The target is a bacterial sulfurtransferase of the TusA family. Its site for the binder, an antibody Fv, spans a helical face, a neighbouring strand and the loops beside them.

Target sequence: MTEQIHMEMDLHDSLQPLALLKVNQALRRMQVGDGLEIRGADPGTFRELLRLLTPARFTVTEARVEPTGYRIRLICRPAEHTHSTPAGRVPAETKGEQNDN

Starting design: VH: DVQLQESGPSLVKPSQTLSLTCSVTGDSFTNPGWSWIRKFPGNRLEYMGYVFLEIIPFYNPSLKSRISITRDTSKNQYYLDLNSVTTEDTATYYCANFDTDYWGQGTLVTVSA VL: DIVLTQSPATLSVTPGNSVSLSCRASQSVRKYLHWYQQKSHESPRLLIKAVSTLVSGIPSRFSGSGSGTDFTLSINSVETEDFGMYFCQQDYGVIGTFGGGTKLEIK

Backbone model:
């Protein structure tokens, strides 16, 4: 299915604490069907972003790392029948309250 | 607590494909990915790669043309396939979670004619 | 590739004495540096994450310090159960790398 991107975030000029805050806030506001594209250069930020993306809420359609930087594309998905787990350093959210039964 | 267990052959002939399975139990779904690491004779560790969100693999460039890491979501298992092995692939193979704070016990694979 | 160089390769110590193990990275890994212990016939065990964060259940005699390219694992008053291999690992890159290890052995 072709992804429609509703938001784009460029993190090239953001220090990691601010970059992670911006992404976390965007992820919290996403509704089912919303898309987000994230670009940046810092590999450490890329790995931290992977910890924010839980399979319960997001379908990641692209995660690439090239010499010029990384790009992640994702869509917010329905929460039904999900394995409700917080990924690594993911902020506490309703996904911990979503039971997978 | 997460527990991981490697399974597969202990002896593989050169030029064949080394195939291993990692069985995962006790995952509270906090892990975004699953890894394979190997330890060579002489105590050198090599991070082979991981699969992120069950479907997106990232591979060590030294193995890129030979390695495949995949997952079967219905079985709580993920797999390593390493093609065209040589005796230099003899190692203890570990599965681990993304943050490598949970490890399997390891399985020794010897590549020998 | 980010290379981690550990020194010394072997460190002999009498129990009760303190030691420091070195890990040097070929480029900055910021705080994405972790320490593992591996005893004979065991899997690696994470001791310290992100340079200095002691993992739950690890004795407080272990500590970590450093930043960027130079990192140190310290063991205050080594105990007999501490002998074994110690590895540093970076995960700043997309694929992490390990150092060559330091063997801590009884003097």

Residues are numbered sequentially along each chain, not by an antibody scheme. The site has a polar side, with target Q16, D42, R47, E48 and R51, and a hydrophobic patch around F46, L50, V60, A63 and V65. All structures and mutation effects here are inferred from computer predictions rather than measured. Each design is made from and compared with the reference, the best design so far, which is initially the starting one.

The first design combines heavy-chain I56P with light-chain G93S. I56 rests on target V60 and A63, while G93 grazes target P43 and R47. Owing to this pair, the complex is predicted to weaken greatly, and neither mutation is kept. No reliable binding pose emerges. Proline may distort its loop, or serine may not fit where glycine does.

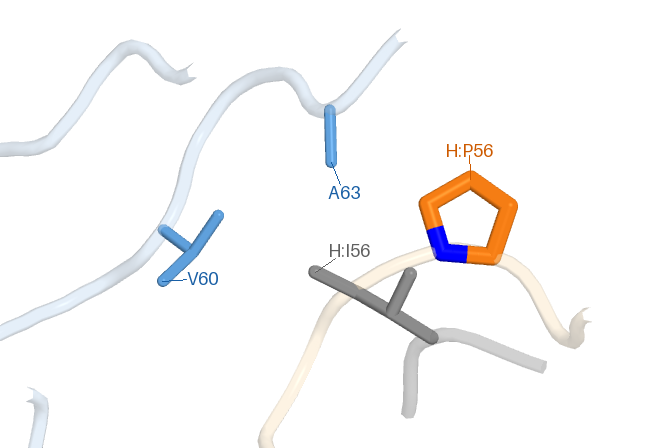
Heavy-chain I56P beside target V60 and A63, with the old side chain gray, the new one orange and target residues blue. The close-ups each come from a single predicted structure, whose polar contacts are dashed; some don't hold up in repeat predictions, and the text doesn't count them.

Consider heavy-chain F29H, I56F and F98Q with light-chain R30N. In the reference, F29 touches target H83, I56 meets the strand, F98 lies across target R47, L50 and R51, and R30 forms a salt bridge with target D42. The set makes predicted binding much worse and is dropped. The binder cannot be placed with confidence, so the loss of aromatic packing and a charge pair is only a plausible cause.

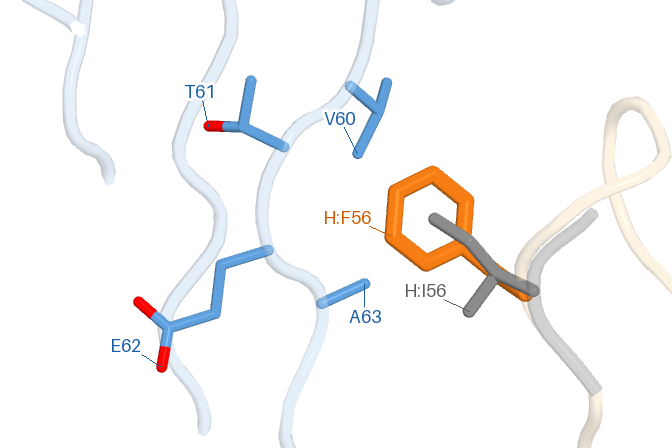
Heavy-chain I56F, overlaid on the reference pose, near target V60 to A63.

The next design carries heavy-chain P32V, F58Y and F98H with light-chain Y92L. P32 brushes target L50, F58 sits against target F46 and A63, and F98 covers the helix. Y92 hydrogen-bonds to target D42 and leans on P43 and G44. Once these mutations are made, the binder is expected to grip far more loosely, so the reference stays. The pose is uncertain, but more polar rings may suit the hydrophobic patch poorly.

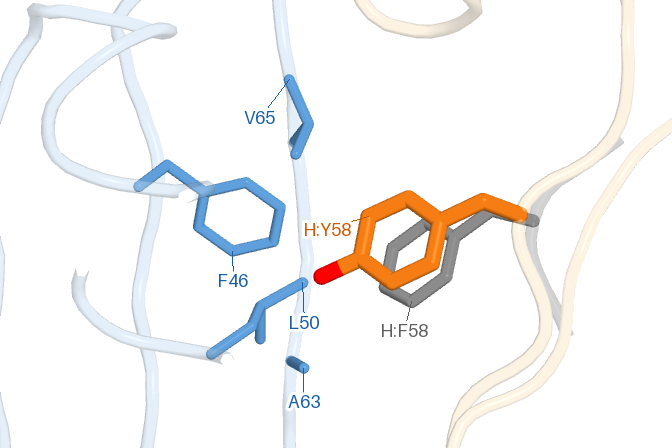
Heavy-chain F58Y, overlaid on the reference pose, among target F46, L50, A63 and V65.

Heavy-chain F52L, F58L and F98M come with light-chain Y32W. F52 contacts target L50, L53 and V60, alongside the surfaces that F58 and F98 cover. Y32 lies against target G44 and E48, hydrogen-bonding to Q16 and the G44 backbone. With these swaps, the modelled complex weakens, and the reference stands. No dependable pose shows whether the three lost phenyl rings or the bulkier tryptophan matter more.

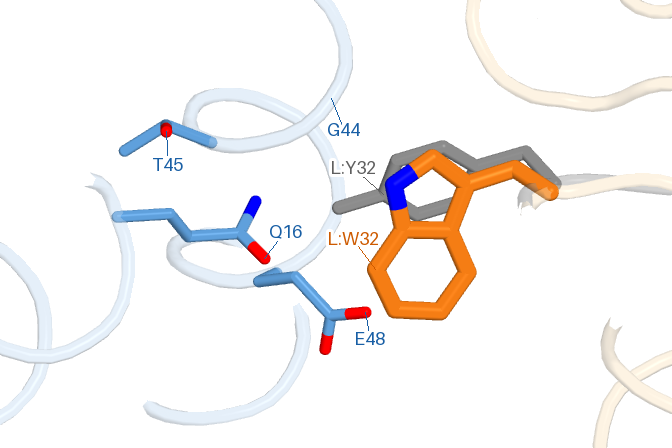
Light-chain Y32W, overlaid on the reference pose, near target Q16, G44 and E48.

Consider heavy-chain T30N and P32A with light-chain Y32Q and Y92M. T30 has no lasting contact, P32 skims target L50, and the tyrosines bond to target Q16, G44 and D42. This combination tends to leave predicted binding alone and is not adopted. In a shifted pose, light-chain Q32 keeps the tyrosine's hydrogen bonds and adds one to target E48, while light-chain M92 bonds backbone to backbone with target G44. Both new heavy-chain residues graze target P55. Light-chain D91, however, loses its backbone bond to target R47 and nears the like-charged E48, so gains and losses may cancel.

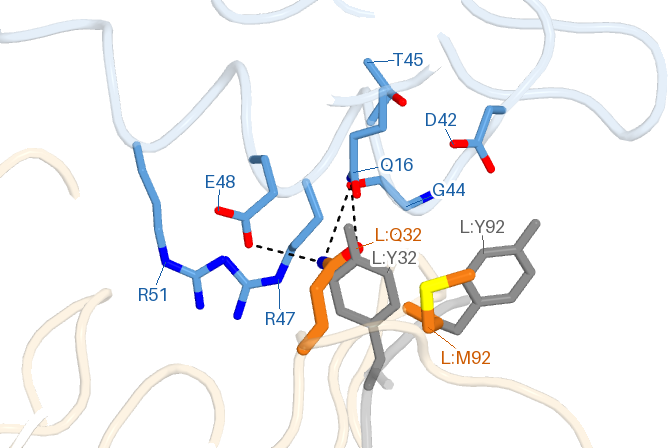
Light-chain Y32Q and Y92M with target Q16, D42, G44, R47 and E48.

Heavy-chain F58P is paired with light-chain D91S. F58 covers target F46 and A63, and D91 forms salt bridges with target R47 and R51. Once both are replaced, the predicted grip is much looser than that of the reference, which is retained. The binder's placement is unresolved, but serine has no charge to offer the arginines, and proline is unlikely to fill the ring's space.

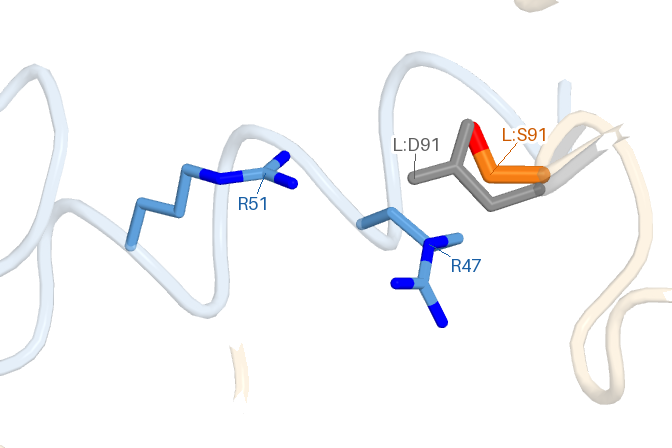
Light-chain D91S, overlaid on the reference pose, beside target R47 and R51.

Another design joins heavy-chain F98L to light-chain V94L. F98 spans target R47, L50 and R51, and V94 nestles against target F46 and V65. Owing to the two leucines, the computed complex weakens sharply, and both are discarded. There is no trustworthy pose to inspect. Since both positions stay hydrophobic, shape probably matters at one or both.

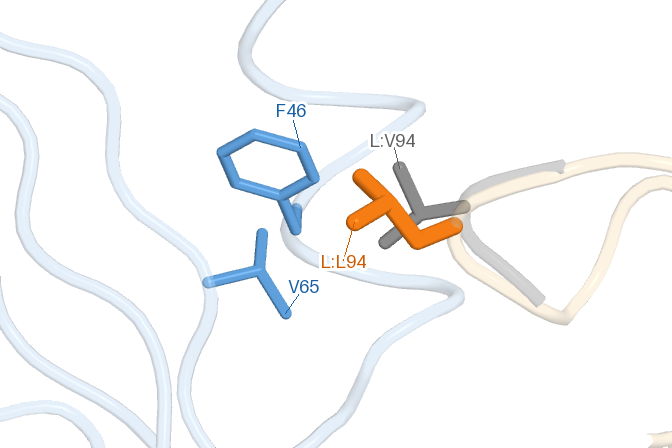
Light-chain V94L, overlaid on the reference pose, beside target F46 and V65.

Consider light-chain D91Q and G93D, where D91 pairs with target R47 and R51 and G93 lightly touches target P43 and R47. Predicted binding stays about level, and the reference is unchanged. Q91 gives up the salt bridges but still lies against target R47, hydrogen-bonding to it through both backbone and side chain. D93 makes only glancing contact. A neutral polar partner may be enough here, or the new aspartate may replace some of the lost charge.

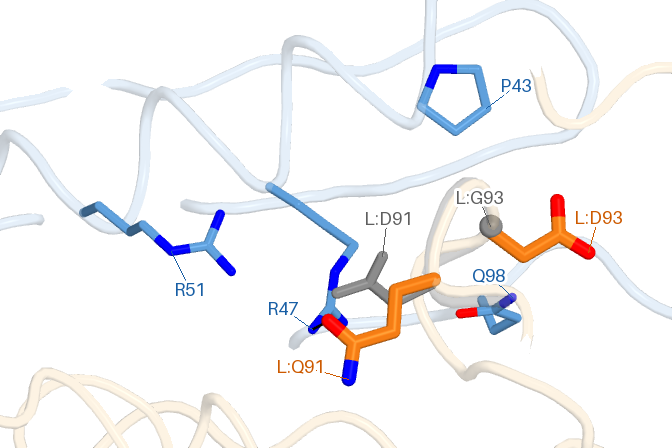
Light-chain D91Q and G93D near target P43, R47 and R51, with the old binder overlaid on the new pose.

Heavy-chain L53V accompanies light-chain Y92T. The leucine touches target L53, P55 and V60, and the tyrosine reaches target D42, P43 and G44. Once both are shortened, the binder is expected to hold far more loosely, and the pair is set aside. No clear pose is available, though these smaller, beta-branched side chains may fall short of their partners.

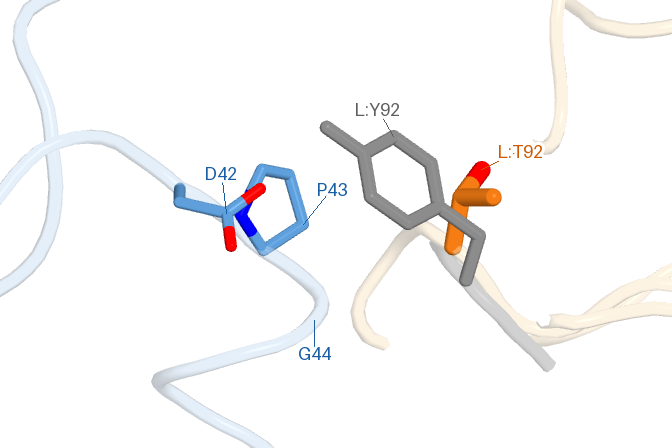
Light-chain Y92T, overlaid on the reference pose, near target D42, P43 and G44.

Heavy-chain F98L returns, now with light-chain Y92W, changing the ring over target R47, L50 and R51 and the ring that bonds to target D42. As a result, the complex is predicted to weaken greatly, and the reference holds. The pose is again unreliable. F98L is a suspect because both designs containing it fare badly, but neither isolates it, and tryptophan also lacks the tyrosine's hydroxyl.

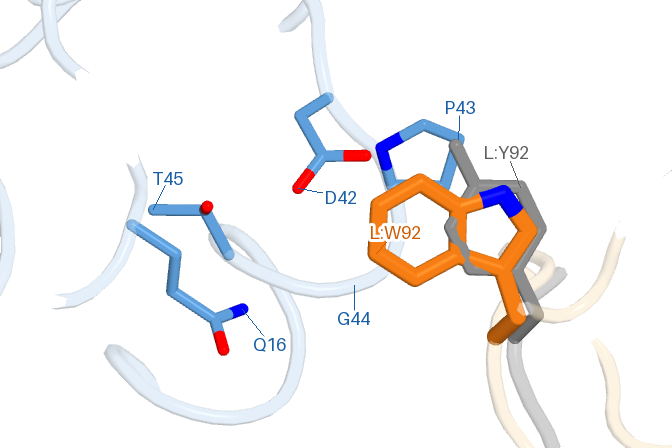
Light-chain Y92W, overlaid on the reference pose, near target Q16, D42, P43 and G44.

Consider heavy-chain I56L with light-chain Y32T. I56 sits on target V60 and A63, and Y32 engages target Q16, G44 and E48. The pair worsens modelled binding by a wide margin and is not kept. The new contacts cannot be established. Threonine may be too short for the bonds that tyrosine and glutamine make, and leucine's different branching could also count.

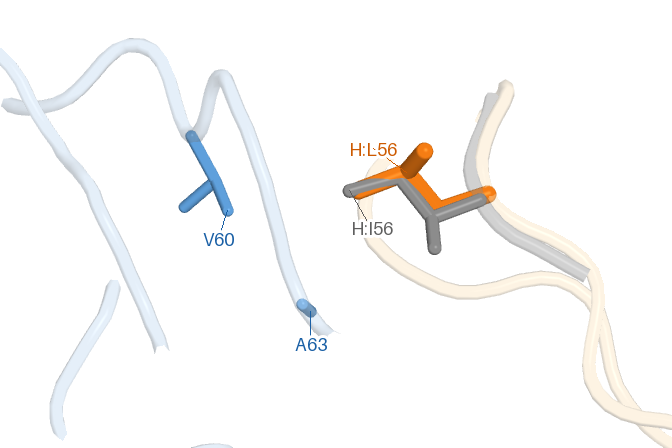
Heavy-chain I56L, overlaid on the reference pose, beside target V60 and A63.

Heavy-chain P32E and light-chain R30S replace a proline at the edge of target L50 and the arginine paired with target D42. Once they are made, the predicted grip is far looser, and the reference remains. No convincing pose results. Serine cannot keep the salt bridge, and glutamate may bring an unwelcome charge to the hydrophobic patch.

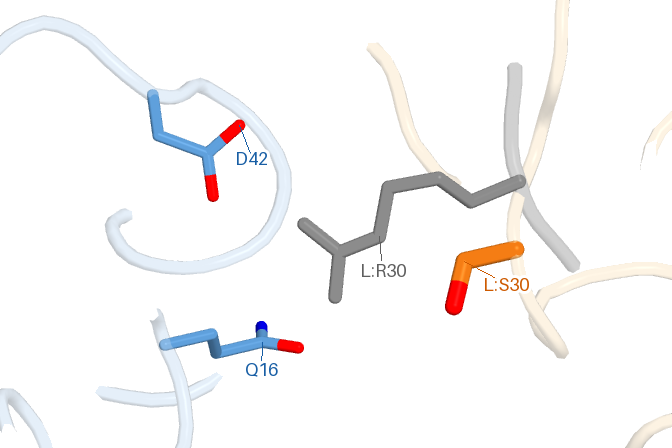
Light-chain R30S with target Q16 and D42.

Heavy-chain F98W and D99T alter neighbours in CDR-H3. F98 rests on target R47, L50 and R51, and D99 forms a salt bridge with that same R51. Owing to these mutations, the modelled complex weakens, and neither is carried forward. With the pose in doubt, crowding by the larger ring and loss of the charge are both possible reasons.

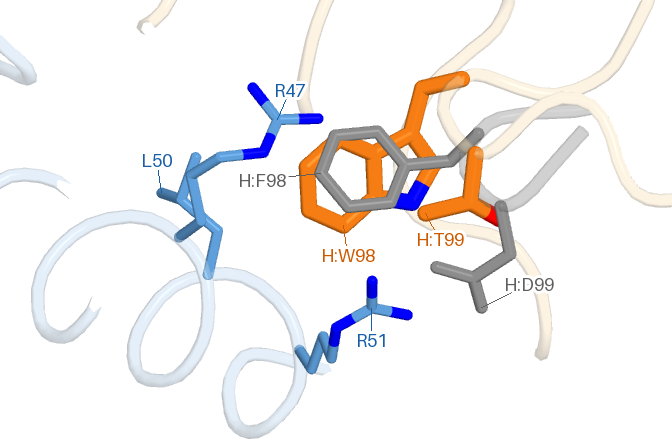
Heavy-chain F98W and D99T with target R47, L50 and R51.

Consider heavy-chain F29K, E54T and I55G with light-chain K31S. Of the old residues, only F29 has a steady partner, target H83. The set improves predicted binding greatly and becomes the reference. The new residues hardly meet the target, with just heavy-chain T54 brushing target V60, but the pose shifts. Heavy-chain L53 moves from target P55 and V60 to target T54, and heavy-chain I56 gains target E62. Light-chain R30 settles against target Q16, while light-chain D91 loses its packing against target R47. Glycine may let CDR-H2 seat differently, but the contacts do not explain so large a gain, and no single mutation can take the credit.

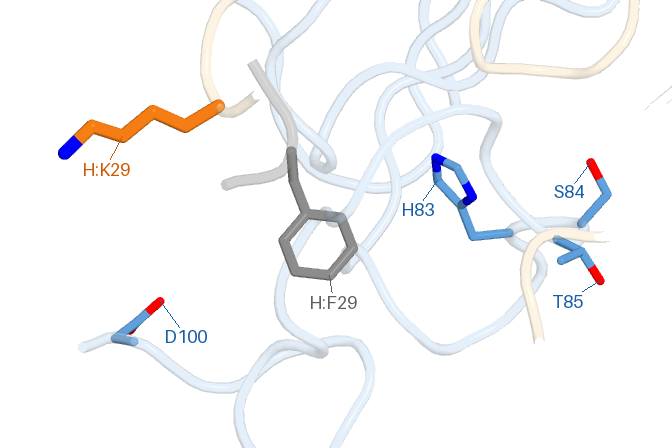
Heavy-chain F29K with target H83, S84, T85 and D100.

On this reference, heavy-chain S28T, T54E and D99P join light-chain D91F. S28 has no regular partner, T54 skims target V60, and D99 and D91 pair with target R51 and R47 respectively. Once all four are made, the binder is expected to grip much more loosely, so none is kept. Its position is uncertain, but removing both acidic partners of the target's arginines is a likely cost.

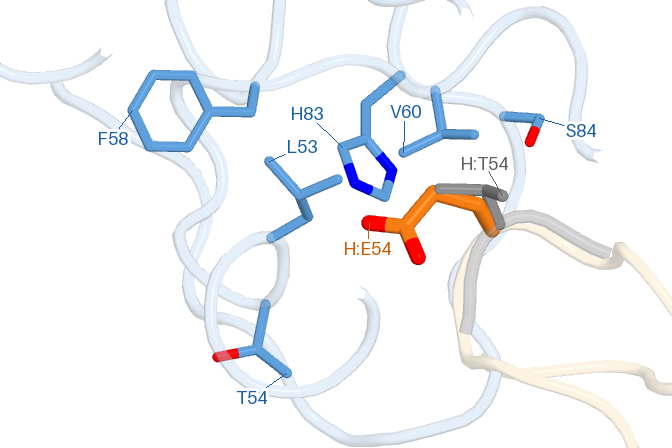
Heavy-chain T54E, overlaid on the reference pose, near target L53, T54, F58 and V60.

Heavy-chain D99N is combined with light-chain R30I. D99 pairs with target R51, while R30 bridges to target D42 and hydrogen-bonds to Q16. Owing to the pair, the predicted complex weakens greatly, and the reference stays. In a shifted pose, N99 holds target R51 by a hydrogen bond only, I30 has no stable contact, and heavy-chain L53 slides from target T54 back to P55. The lost salt bridges probably account for much of the drop.

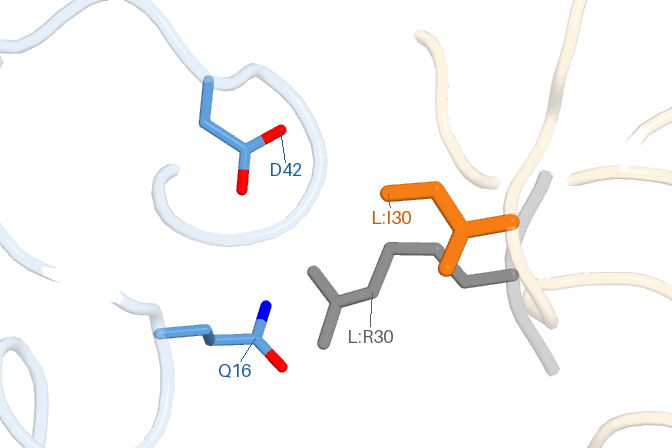
Light-chain R30I with target Q16 and D42.

Consider heavy-chain F52L and L53S. The phenylalanine contacts target L50, L53 and V60, and the leucine touches target T54. Together the mutations improve predicted binding, and this design becomes the reference. L52 keeps target L50, and S53 meets target P55. As the pose shifts, heavy-chain T54 lies against target T59 and hydrogen-bonds to the backbone of target V60. Heavy-chain P32 closes on target L50 as heavy-chain Y50 leaves it, and light-chain R30 loses its packing against target Q16. Smaller side chains may let CDR-H2 approach the strand. F52L also appears in an earlier, weaker-ranked design, so its effect may depend on the mutations around it.

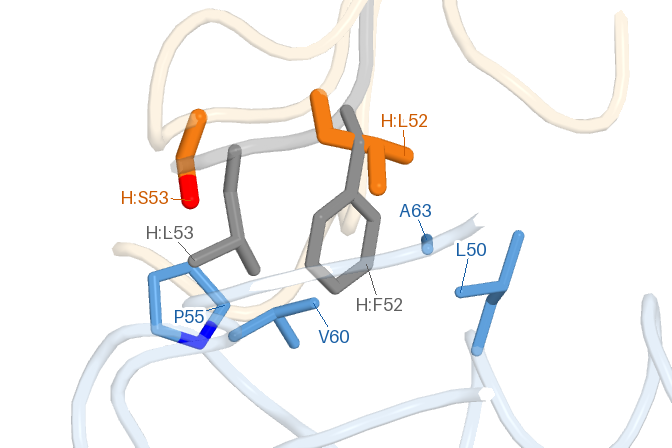
Heavy-chain F52L and L53S near target L50, P55, V60 and A63, with the old binder overlaid on the new pose.

This is the best design overall, carrying heavy-chain F29K, F52L, L53S, E54T and I55G with light-chain K31S. It is predicted to bind far better than the start, and its interface is modelled with confidence.

Final design: VH: DVQLQESGPSLVKPSQTLSLTCSVTGDSKTNPGWSWIRKFPGNRLEYMGYVLSTGIPFYNPSLKSRISITRDTSKNQYYLDLNSVTTEDTATYYCANFDTDYWGQGTLVTVSA VL: DIVLTQSPATLSVTPGNSVSLSCRASQSVRSYLHWYQQKSHESPRLLIKAVSTLVSGIPSRFSGSGSGTDFTLSINSVETEDFGMYFCQQDYGVIGTFGGGTKLEIK

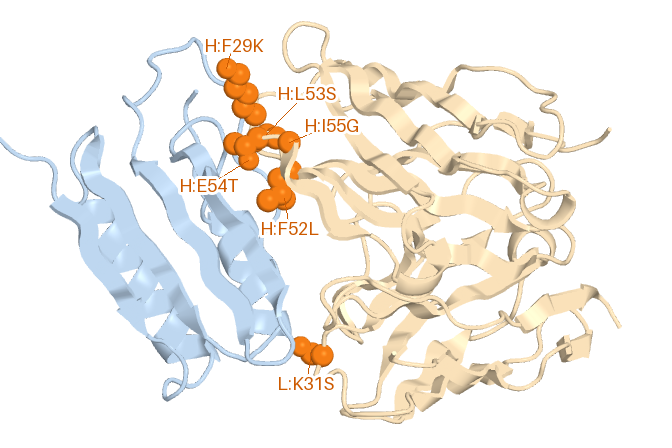
The whole final complex, with the target pale blue, the binder pale orange and side chains that differ from the start as orange spheres.

On the target's polar side, the predictions favor complementary charges: heavy-chain D99 facing target R51, light-chain D91 facing target R47 and R51, and light-chain R30 facing target D42. Glutamine is tolerated at light-chain 91 when aspartate accompanies it at 93. Light-chain 32 suits a long hydrogen-bonding side chain that reaches target Q16 and E48, and light-chain Y92 covers target D42 to G44. Glutamine and methionine at these two positions fare about as well in one combined design.

Across the hydrophobic patch, they favor keeping heavy-chain F98 on the helix, heavy-chain F58 and light-chain V94 around target F46, and heavy-chain I56 along the strand. Heavy-chain 52 to 55 do best as a compact run of leucine, serine, threonine and glycine, with the threonine bonding to the target's backbone. They disfavor designs that remove salt bridges at two positions together, put proline at heavy-chain 56, 58 or 99, or replace heavy-chain F98, even with another hydrophobic residue. Every design changes several residues, so these preferences are firmer for combinations than for any one position.